Interviewer: How does a small protein cover a patch of aromatic and aliphatic side chains while accommodating the charges around it? That is the problem posed by this site on a bacterial four helix bundle protein.

The target sequence is: MKIDSFTDIEAWKQARLFVVNVYNIFSQGNSQKDFGFRDQIQRASVSIMSNIAEGFDSGSKKSFIQFLTYSYRSASEVESLLFVALDINYLDANQHNELMSQLNSIKKLIGGFIRYLKNTQHPN

The starting 63-residue minibinder is: QRVLDPETWRMAMVMNLFSKAIEKGVENVEPRALVHEVLDEKGEEATEEEIDEFVAAVRDFVQ

The two are predicted to dock like this:
């Protein structure tokens, strides 16, 4: 399948799957009625996804780096919220580990790609 | 339909390569094999120069 759009790239696809997991997990159990927490983590998670898309469509390497940096910051915000969720028993250890693993993979991908883009931004 | 400009296409390919490398586990990646695998999966073709650049990017990422 050829690459025609941001929907064809794996970083966006992984972020999309993560967002679905965030919505599904926090709609159940002890967090179900904490609409403030749910809104906060859901918006931060969606921002990971949307900033990848905006960076891809931005048309320049420099703008892509900037949007990927925003995406990385949103991922760090979600990471912090996942520790809150663990501490107040909205997640058990297994759920926390699963979400953290997905998120760390996304952060590694974004961080490595930012480095790649910076290394190729200034030819000679 | 729309064909991406060459630079945008290369950037998207590299991101997909890094994603696949993480999925496989970076210690399990042979860079040139990975590049060919992802090109085949996406139905994309690349020049030898582009392939060499992708291989270098993957090698740097997985080290």
């Amino acid at each position: 399948m050829k690459i025609d759009s941001f929907t064809d790239i794996e970083a966006w696809k992984q972020a999309r799957l993560f967002v679905v997991n965030v919505y599904n997990i926090f709609s159940q159990g002890n967090s179900q009625k904490d609409f403030g927490f749910r809104d906060q983590i859901q918006r931060a998670s969606v921002s990971i996804m949307s900033n990848i898309a905006e960076g891809f469509d931005s048309g320049s390497k420099k703008s892509f780096i900037q949007f990927l940096t925003y995406s990385y910051r949103s991922a760090s915000e979600v990471e912090s919220l996942l520790f809150v969720a663990l501490d107040i028993n909205y997640l058990d250890a297994n759920q926390h580990n699963e979400l953290m693993s997905q998120l760390n993979s996304i952060k590694k991908l974004i961080g490595g790609f930012i480095r790649y883009l910076k290394n190729t931004q200034h030819p000679n | 339909q729309r064909v991406l400009d060459p630079e945008t296409w290369r950037m998207a390919m590299v991101m997909n390569l890094f994603s696949k490398a993480i999925e496989k586990g970076v210690e399990n990646v042979e860079p040139r094999a990975l590049v060919h695998e992802v090109l085949d999966e996406k139905g994309e073709e690349a020049t030898e120069e582009e392939i060499d650049e992708f291989v270098a990017a993957v090698r740097d990422f997985v080290q």

Designer: The binder lays its first helix along that patch. Its second helix and the following loop meet the target's N-terminus, and its third helix reaches the target's Gly112 and Tyr116. All structures and binding effects here are computed predictions, not experimental measurements. Each round edits the incumbent, the best design so far.

Interviewer: Does N16Y+F18N give better affinity than the starting design?

Designer: No, predicted affinity is about equal, so neither edit stays. In the binder's first helix, Asn16 hydrogen-bonds to the backbone of target Glu10, and Phe18 covers target Gly112, Phe113 and Tyr116. The new tyrosine meets target Met1 instead, while the asparagine only grazes target Leu109. The binder shifts, but the contacts don't explain why these losses are tolerated.

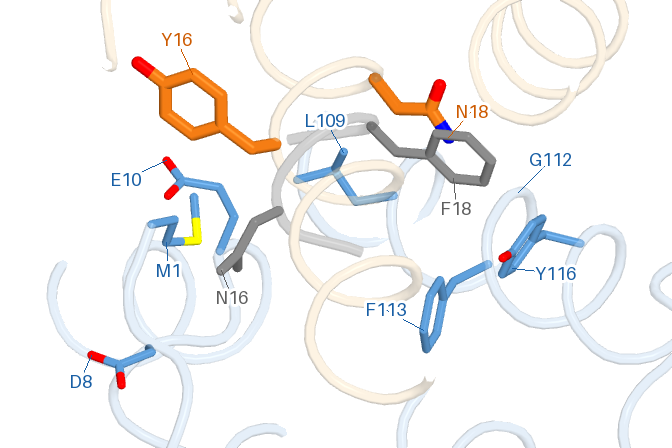
N16Y+F18N, with old side chains gray, new ones orange, and target residues including Met1, Glu10 and Phe113 blue. These views use one predicted model apiece and draw its polar contacts as dashes; the description keeps to bonds found in a majority of the models.

Interviewer: How does predicted affinity change with Q1T+V14F?

Designer: It falls sharply. Binder position 1 makes no stable contact either way. At 14, phenylalanine touches target Phe113 and Tyr116 just as valine does, but nearby binder residues Asn16 and Phe18 lose contacts. The larger ring may crowd its neighbours.

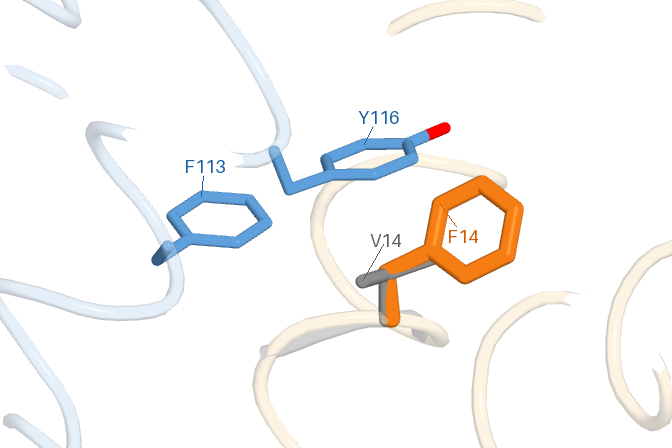
V14F beside target Phe113 and Tyr116.

Interviewer: Is E7K+E44L affinity-enhancing, affinity-reducing or neutral?

Designer: Neutral in the prediction, and the incumbent stays. Binder Glu7 and Glu44 give up salt bridges to target Lys61 and Lys2, respectively. The new lysine faces a like charge, while the leucine finds target Met1 in a shifted pose. New nonpolar contact may offset the poorer electrostatics.

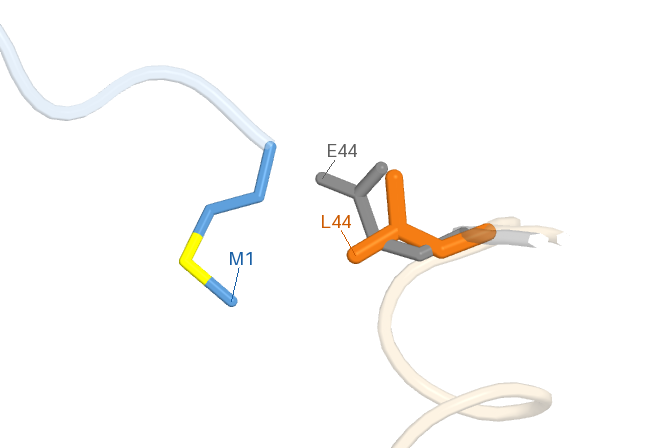
E44L near target Met1, with the old binder laid onto the new pose.

Interviewer: Would you rate F18R positive, negative or null for affinity?

Designer: Negative, most likely, with a large predicted loss. The binder no longer has a reliably modelled placement. Its phenylalanine lies over target Gly112, Phe113 and Tyr116, a surface that probably suits a flat ring much better than a flexible, charged arginine.

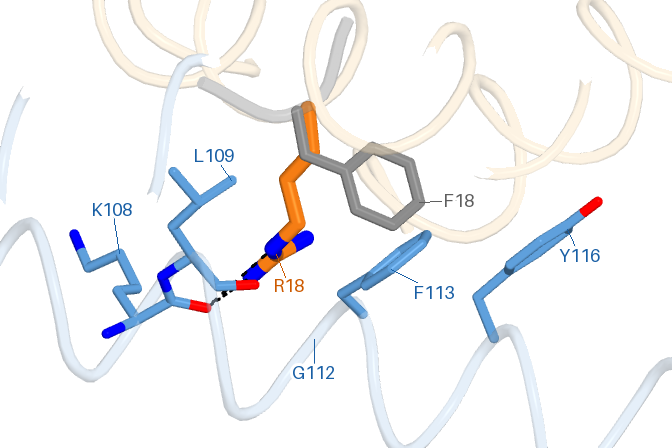
F18R with target Gly112, Phe113 and Tyr116.

Interviewer: Choose a label for M15L+I22V: beneficial, detrimental or neutral.

Designer: Beneficial, as modelled, and both edits enter the incumbent. On the binder's first helix, Leu15 keeps target Ile9, Ala11 and Phe113, exchanging Phe64 and Leu68 for Leu109. Binder Val22 reaches the same target residues as isoleucine: Ser105, Lys108 and Leu109. Both edits preserve nonpolar character, and neither can take the credit alone.

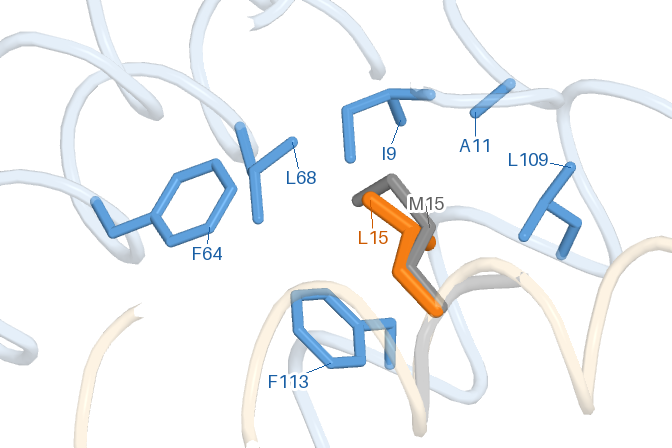
M15L among target Ile9, Ala11, Phe64, Leu68, Leu109 and Phe113.

Interviewer: Does L15F+N16Y improve on the new incumbent's affinity?

Designer: No, predicted affinity is far poorer. Binder Phe15 loses target Leu109, and binder Tyr16 only brushes target Glu10, where asparagine hydrogen-bonds to the backbone of both Asp8 and Glu10. Losing those bonds is a plausible cause, though this round cannot separate the edits.

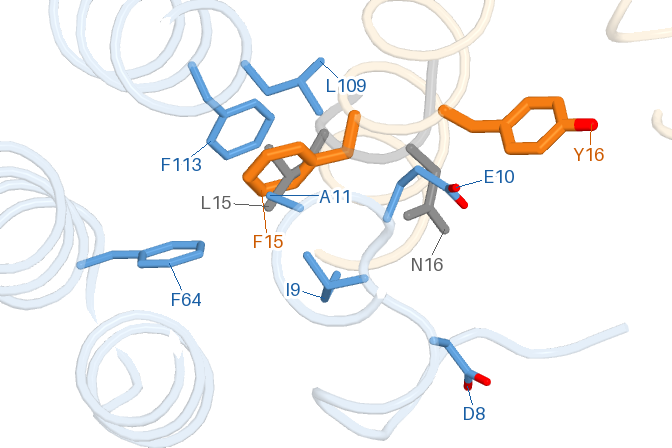
L15F+N16Y with target Asp8, Glu10, Leu109 and Phe113.

Interviewer: What happens to predicted affinity with A12L+E44D?

Designer: It falls. Binder Leu12 extends beyond target Ile3 to Ile9 and Phe56, but binder Asn16 loses its bond to target Asp8. In the binder's loop, the shorter Asp44 scarcely reaches target Lys2 and drops the hydrogen bond to the Ile3 backbone. The added bulk apparently fails to repay those losses.

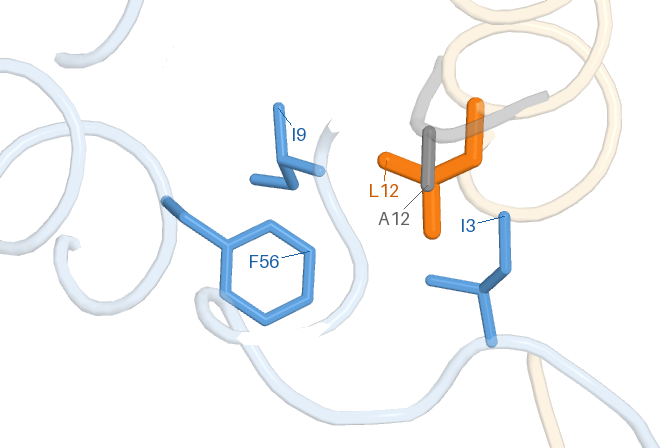
A12L beside target Ile3, Ile9 and Phe56.

Interviewer: How would you classify K42R+E44A?

Designer: Strongly affinity-reducing, by prediction. On the binder's second helix, Arg42 retains the salt bridge to target Glu10, but its backbone hydrogen bond moves from target Lys2 to Met1. Binder Ala44 makes no lasting contact, and Asn16 again loses target Asp8. I suspect the disturbed hydrogen bonding matters.

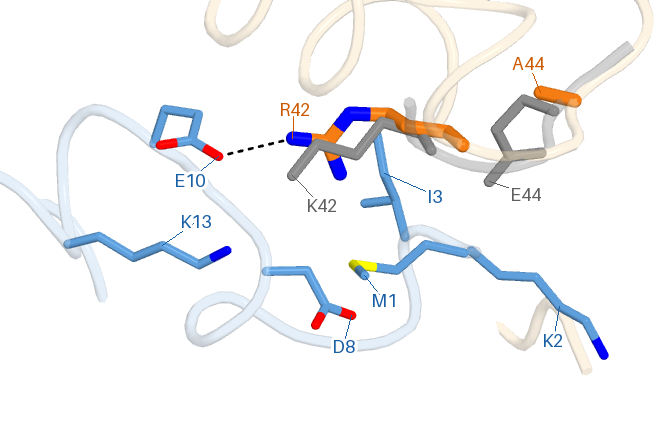
K42R+E44A with target Met1, Lys2, Ile3, Asp8 and Glu10.

Interviewer: Is F61A positive, negative or null?

Designer: Most likely negative, since predicted affinity drops. Phe61, on the binder's third helix, rests against target Leu109 and Gly112, which alanine cannot reach. Binder Val22 also loses its contacts, suggesting that the ring helps seat the first helix.

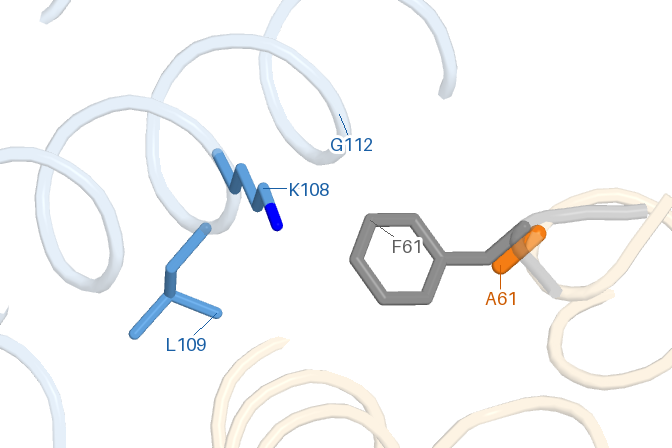
F61A near target Lys108, Leu109 and Gly112.

Interviewer: Which label fits A57D?

Designer: Neutral, as computed, so it is not kept. Alanine and aspartate at this third-helix position both touch target Tyr116. The spot may be exposed enough for a carboxylate to remain hydrated.

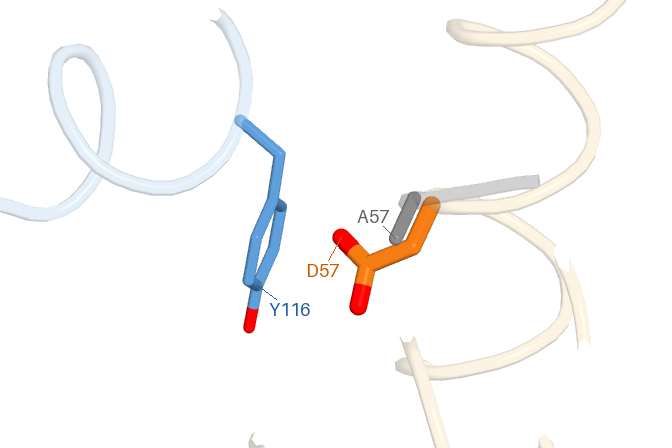
A57D beside target Tyr116.

Interviewer: Does L15F alone give better affinity than the incumbent?

Designer: Yes, better predicted affinity, and it is carried forward. Binder Phe15 keeps all of leucine's partners and adds target Phe64 and Leu68, probably filling this hydrophobic pocket more completely. The earlier L15F+N16Y variant differs only at binder position 16, so its large loss traces to tyrosine in this background.

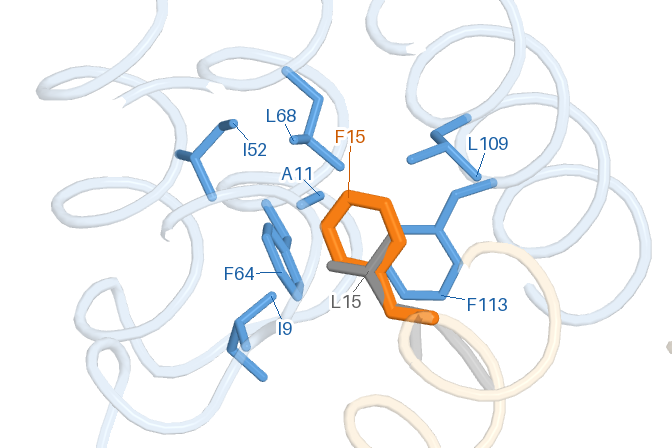
L15F among target Ile9, Ala11, Phe64, Leu68, Leu109 and Phe113.

Interviewer: Describe the change in predicted affinity from M11Q+K42Y.

Designer: It rises, and both edits join the incumbent. Binder Gln11 keeps target Leu117 but releases Lys61 and Phe64. Binder Tyr42 lies against target Met1 and Ile3, giving up lysine's salt bridge to target Glu10 and backbone bond to Lys2. It also removes a positive charge near target Lys13. That relief and the nonpolar contact may help, but neither edit is tested alone.

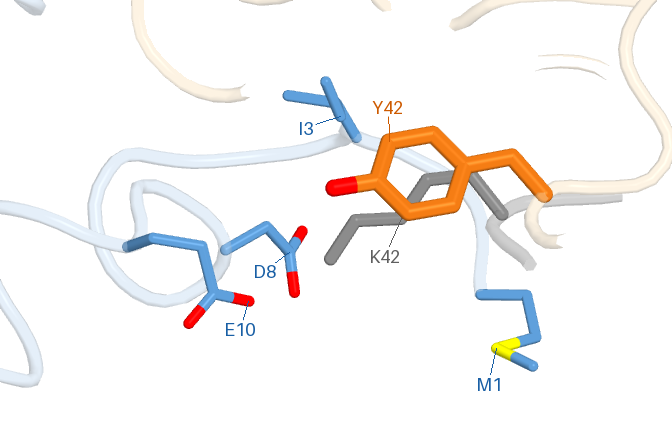
K42Y with target Met1, Ile3, Asp8 and Glu10.

Interviewer: Does F61L count as enhancing, reducing or neutral?

Designer: Affinity-reducing, in the prediction. Binder Phe61 now contacts target Lys108 and Gly112, whereas leucine only skims Gly112. Together with the alanine result, this suggests that the position needs the ring's reach as well as hydrophobicity.

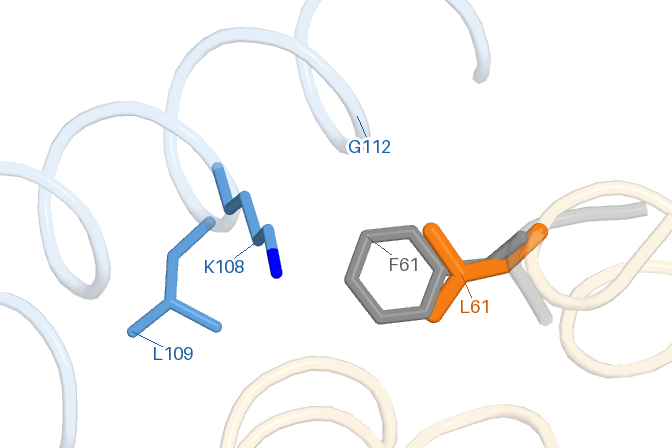
F61L near target Lys108, Leu109 and Gly112.

Interviewer: How do you rate S19A+E53R?

Designer: Null, most likely, for predicted affinity, so the incumbent stands. Binder Ala19 touches target Glu10 and Leu109 as serine does. On the binder's third helix, Arg53 loses glutamate's hydrogen bond to target Tyr116. Either that bond contributes little or the edits offset each other.

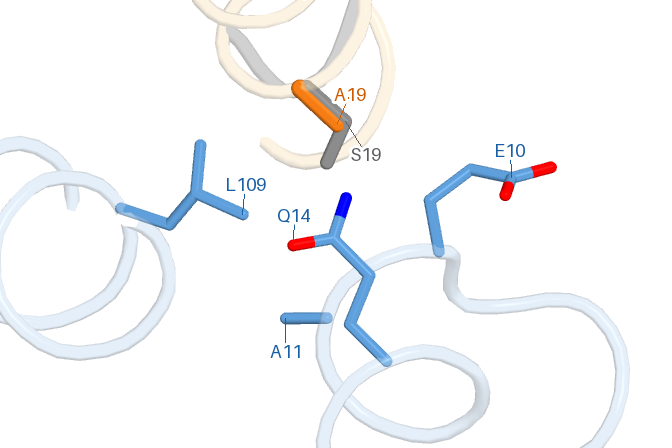
S19A with target Glu10, Ala11, Gln14 and Leu109.

Interviewer: Is F18Y+F61A beneficial, detrimental or neutral?

Designer: Detrimental, by a wide predicted margin. The binder changes position, its Tyr18 leaves target Gly112, Phe113 and Tyr116 for a glancing contact with Ile3, and its Ala61 has no steady partner. Burying a hydroxyl may be costly, but F61A is already unfavourable alone in an earlier incumbent, so tyrosine's share is uncertain.

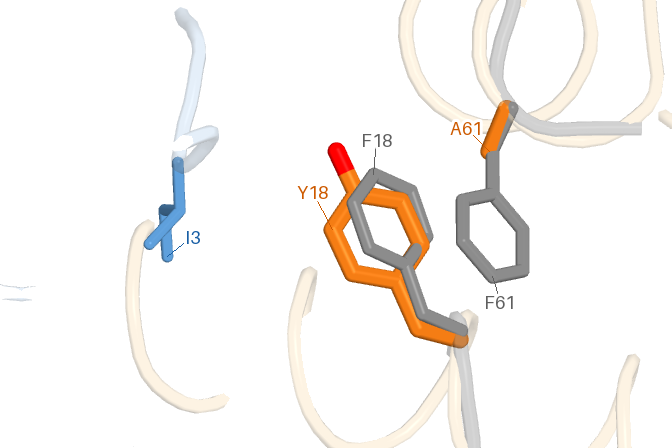
F18Y+F61A with target Ile3, the old binder laid onto the new pose.

Interviewer: Does Q11E+N16W give better affinity than the incumbent?

Designer: No, much poorer predicted affinity. Binder Glu11 still touches target Leu117, but binder Trp16 abandons the backbone bonds to target Asp8 and Glu10 for contact with Met1 and Ile3. That echoes N16Y, although the added charge at 11 could contribute too.

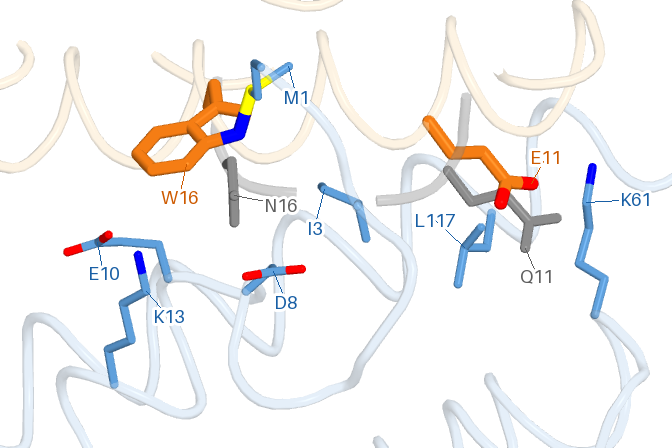
Q11E+N16W with target Met1, Ile3, Asp8, Glu10 and Leu117.

Interviewer: Which design is best overall?

Designer: The one carrying M11Q+M15F+I22V+K42Y. It is predicted to bind far better than the start, with a confidently modelled interface.

Its sequence is: QRVLDPETWRQAMVFNLFSKAVEKGVENVEPRALVHEVLDEYGEEATEEEIDEFVAAVRDFVQ

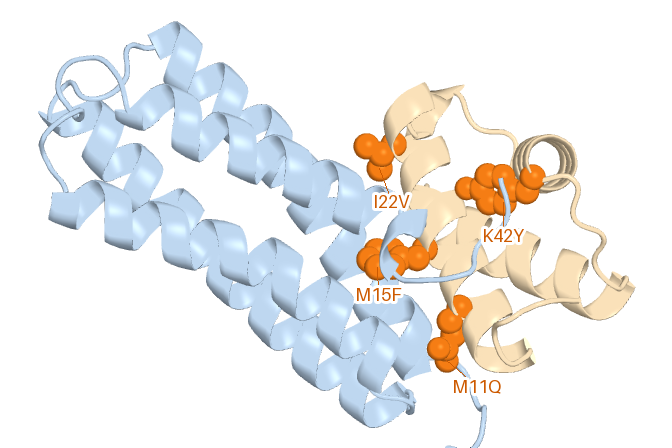
The whole final complex, with the target pale blue, the binder pale orange and side chains that differ from the start as orange spheres.

Interviewer: What does this target want from a binder?

Designer: The predictions favor an aromatic centre: binder Phe15 in the pocket around target Ile9, Leu68 and Phe113, with binder Phe18 and Phe61 over target Gly112. Beside it, they favor a small polar side chain, binder Asn16, bonding to the target backbone at Asp8 and Glu10. The best design keeps compact nonpolar residues at binder positions 12, 14 and 22. Binder Gln11 and Tyr42 are favored as a pair, with the tyrosine covering target Met1 and Ile3, while binder positions 19, 53 and 57 tolerate the edits tried.

They argue against shrinking binder Phe61, making Phe18 charged or polar, or replacing Asn16 with a large ring, although N16Y+F18N is a neutral exception in a shifted pose. Extra bulk at binder positions 12 or 14 and shorter side chains at 44 also look unfavourable, but that evidence comes only from paired edits.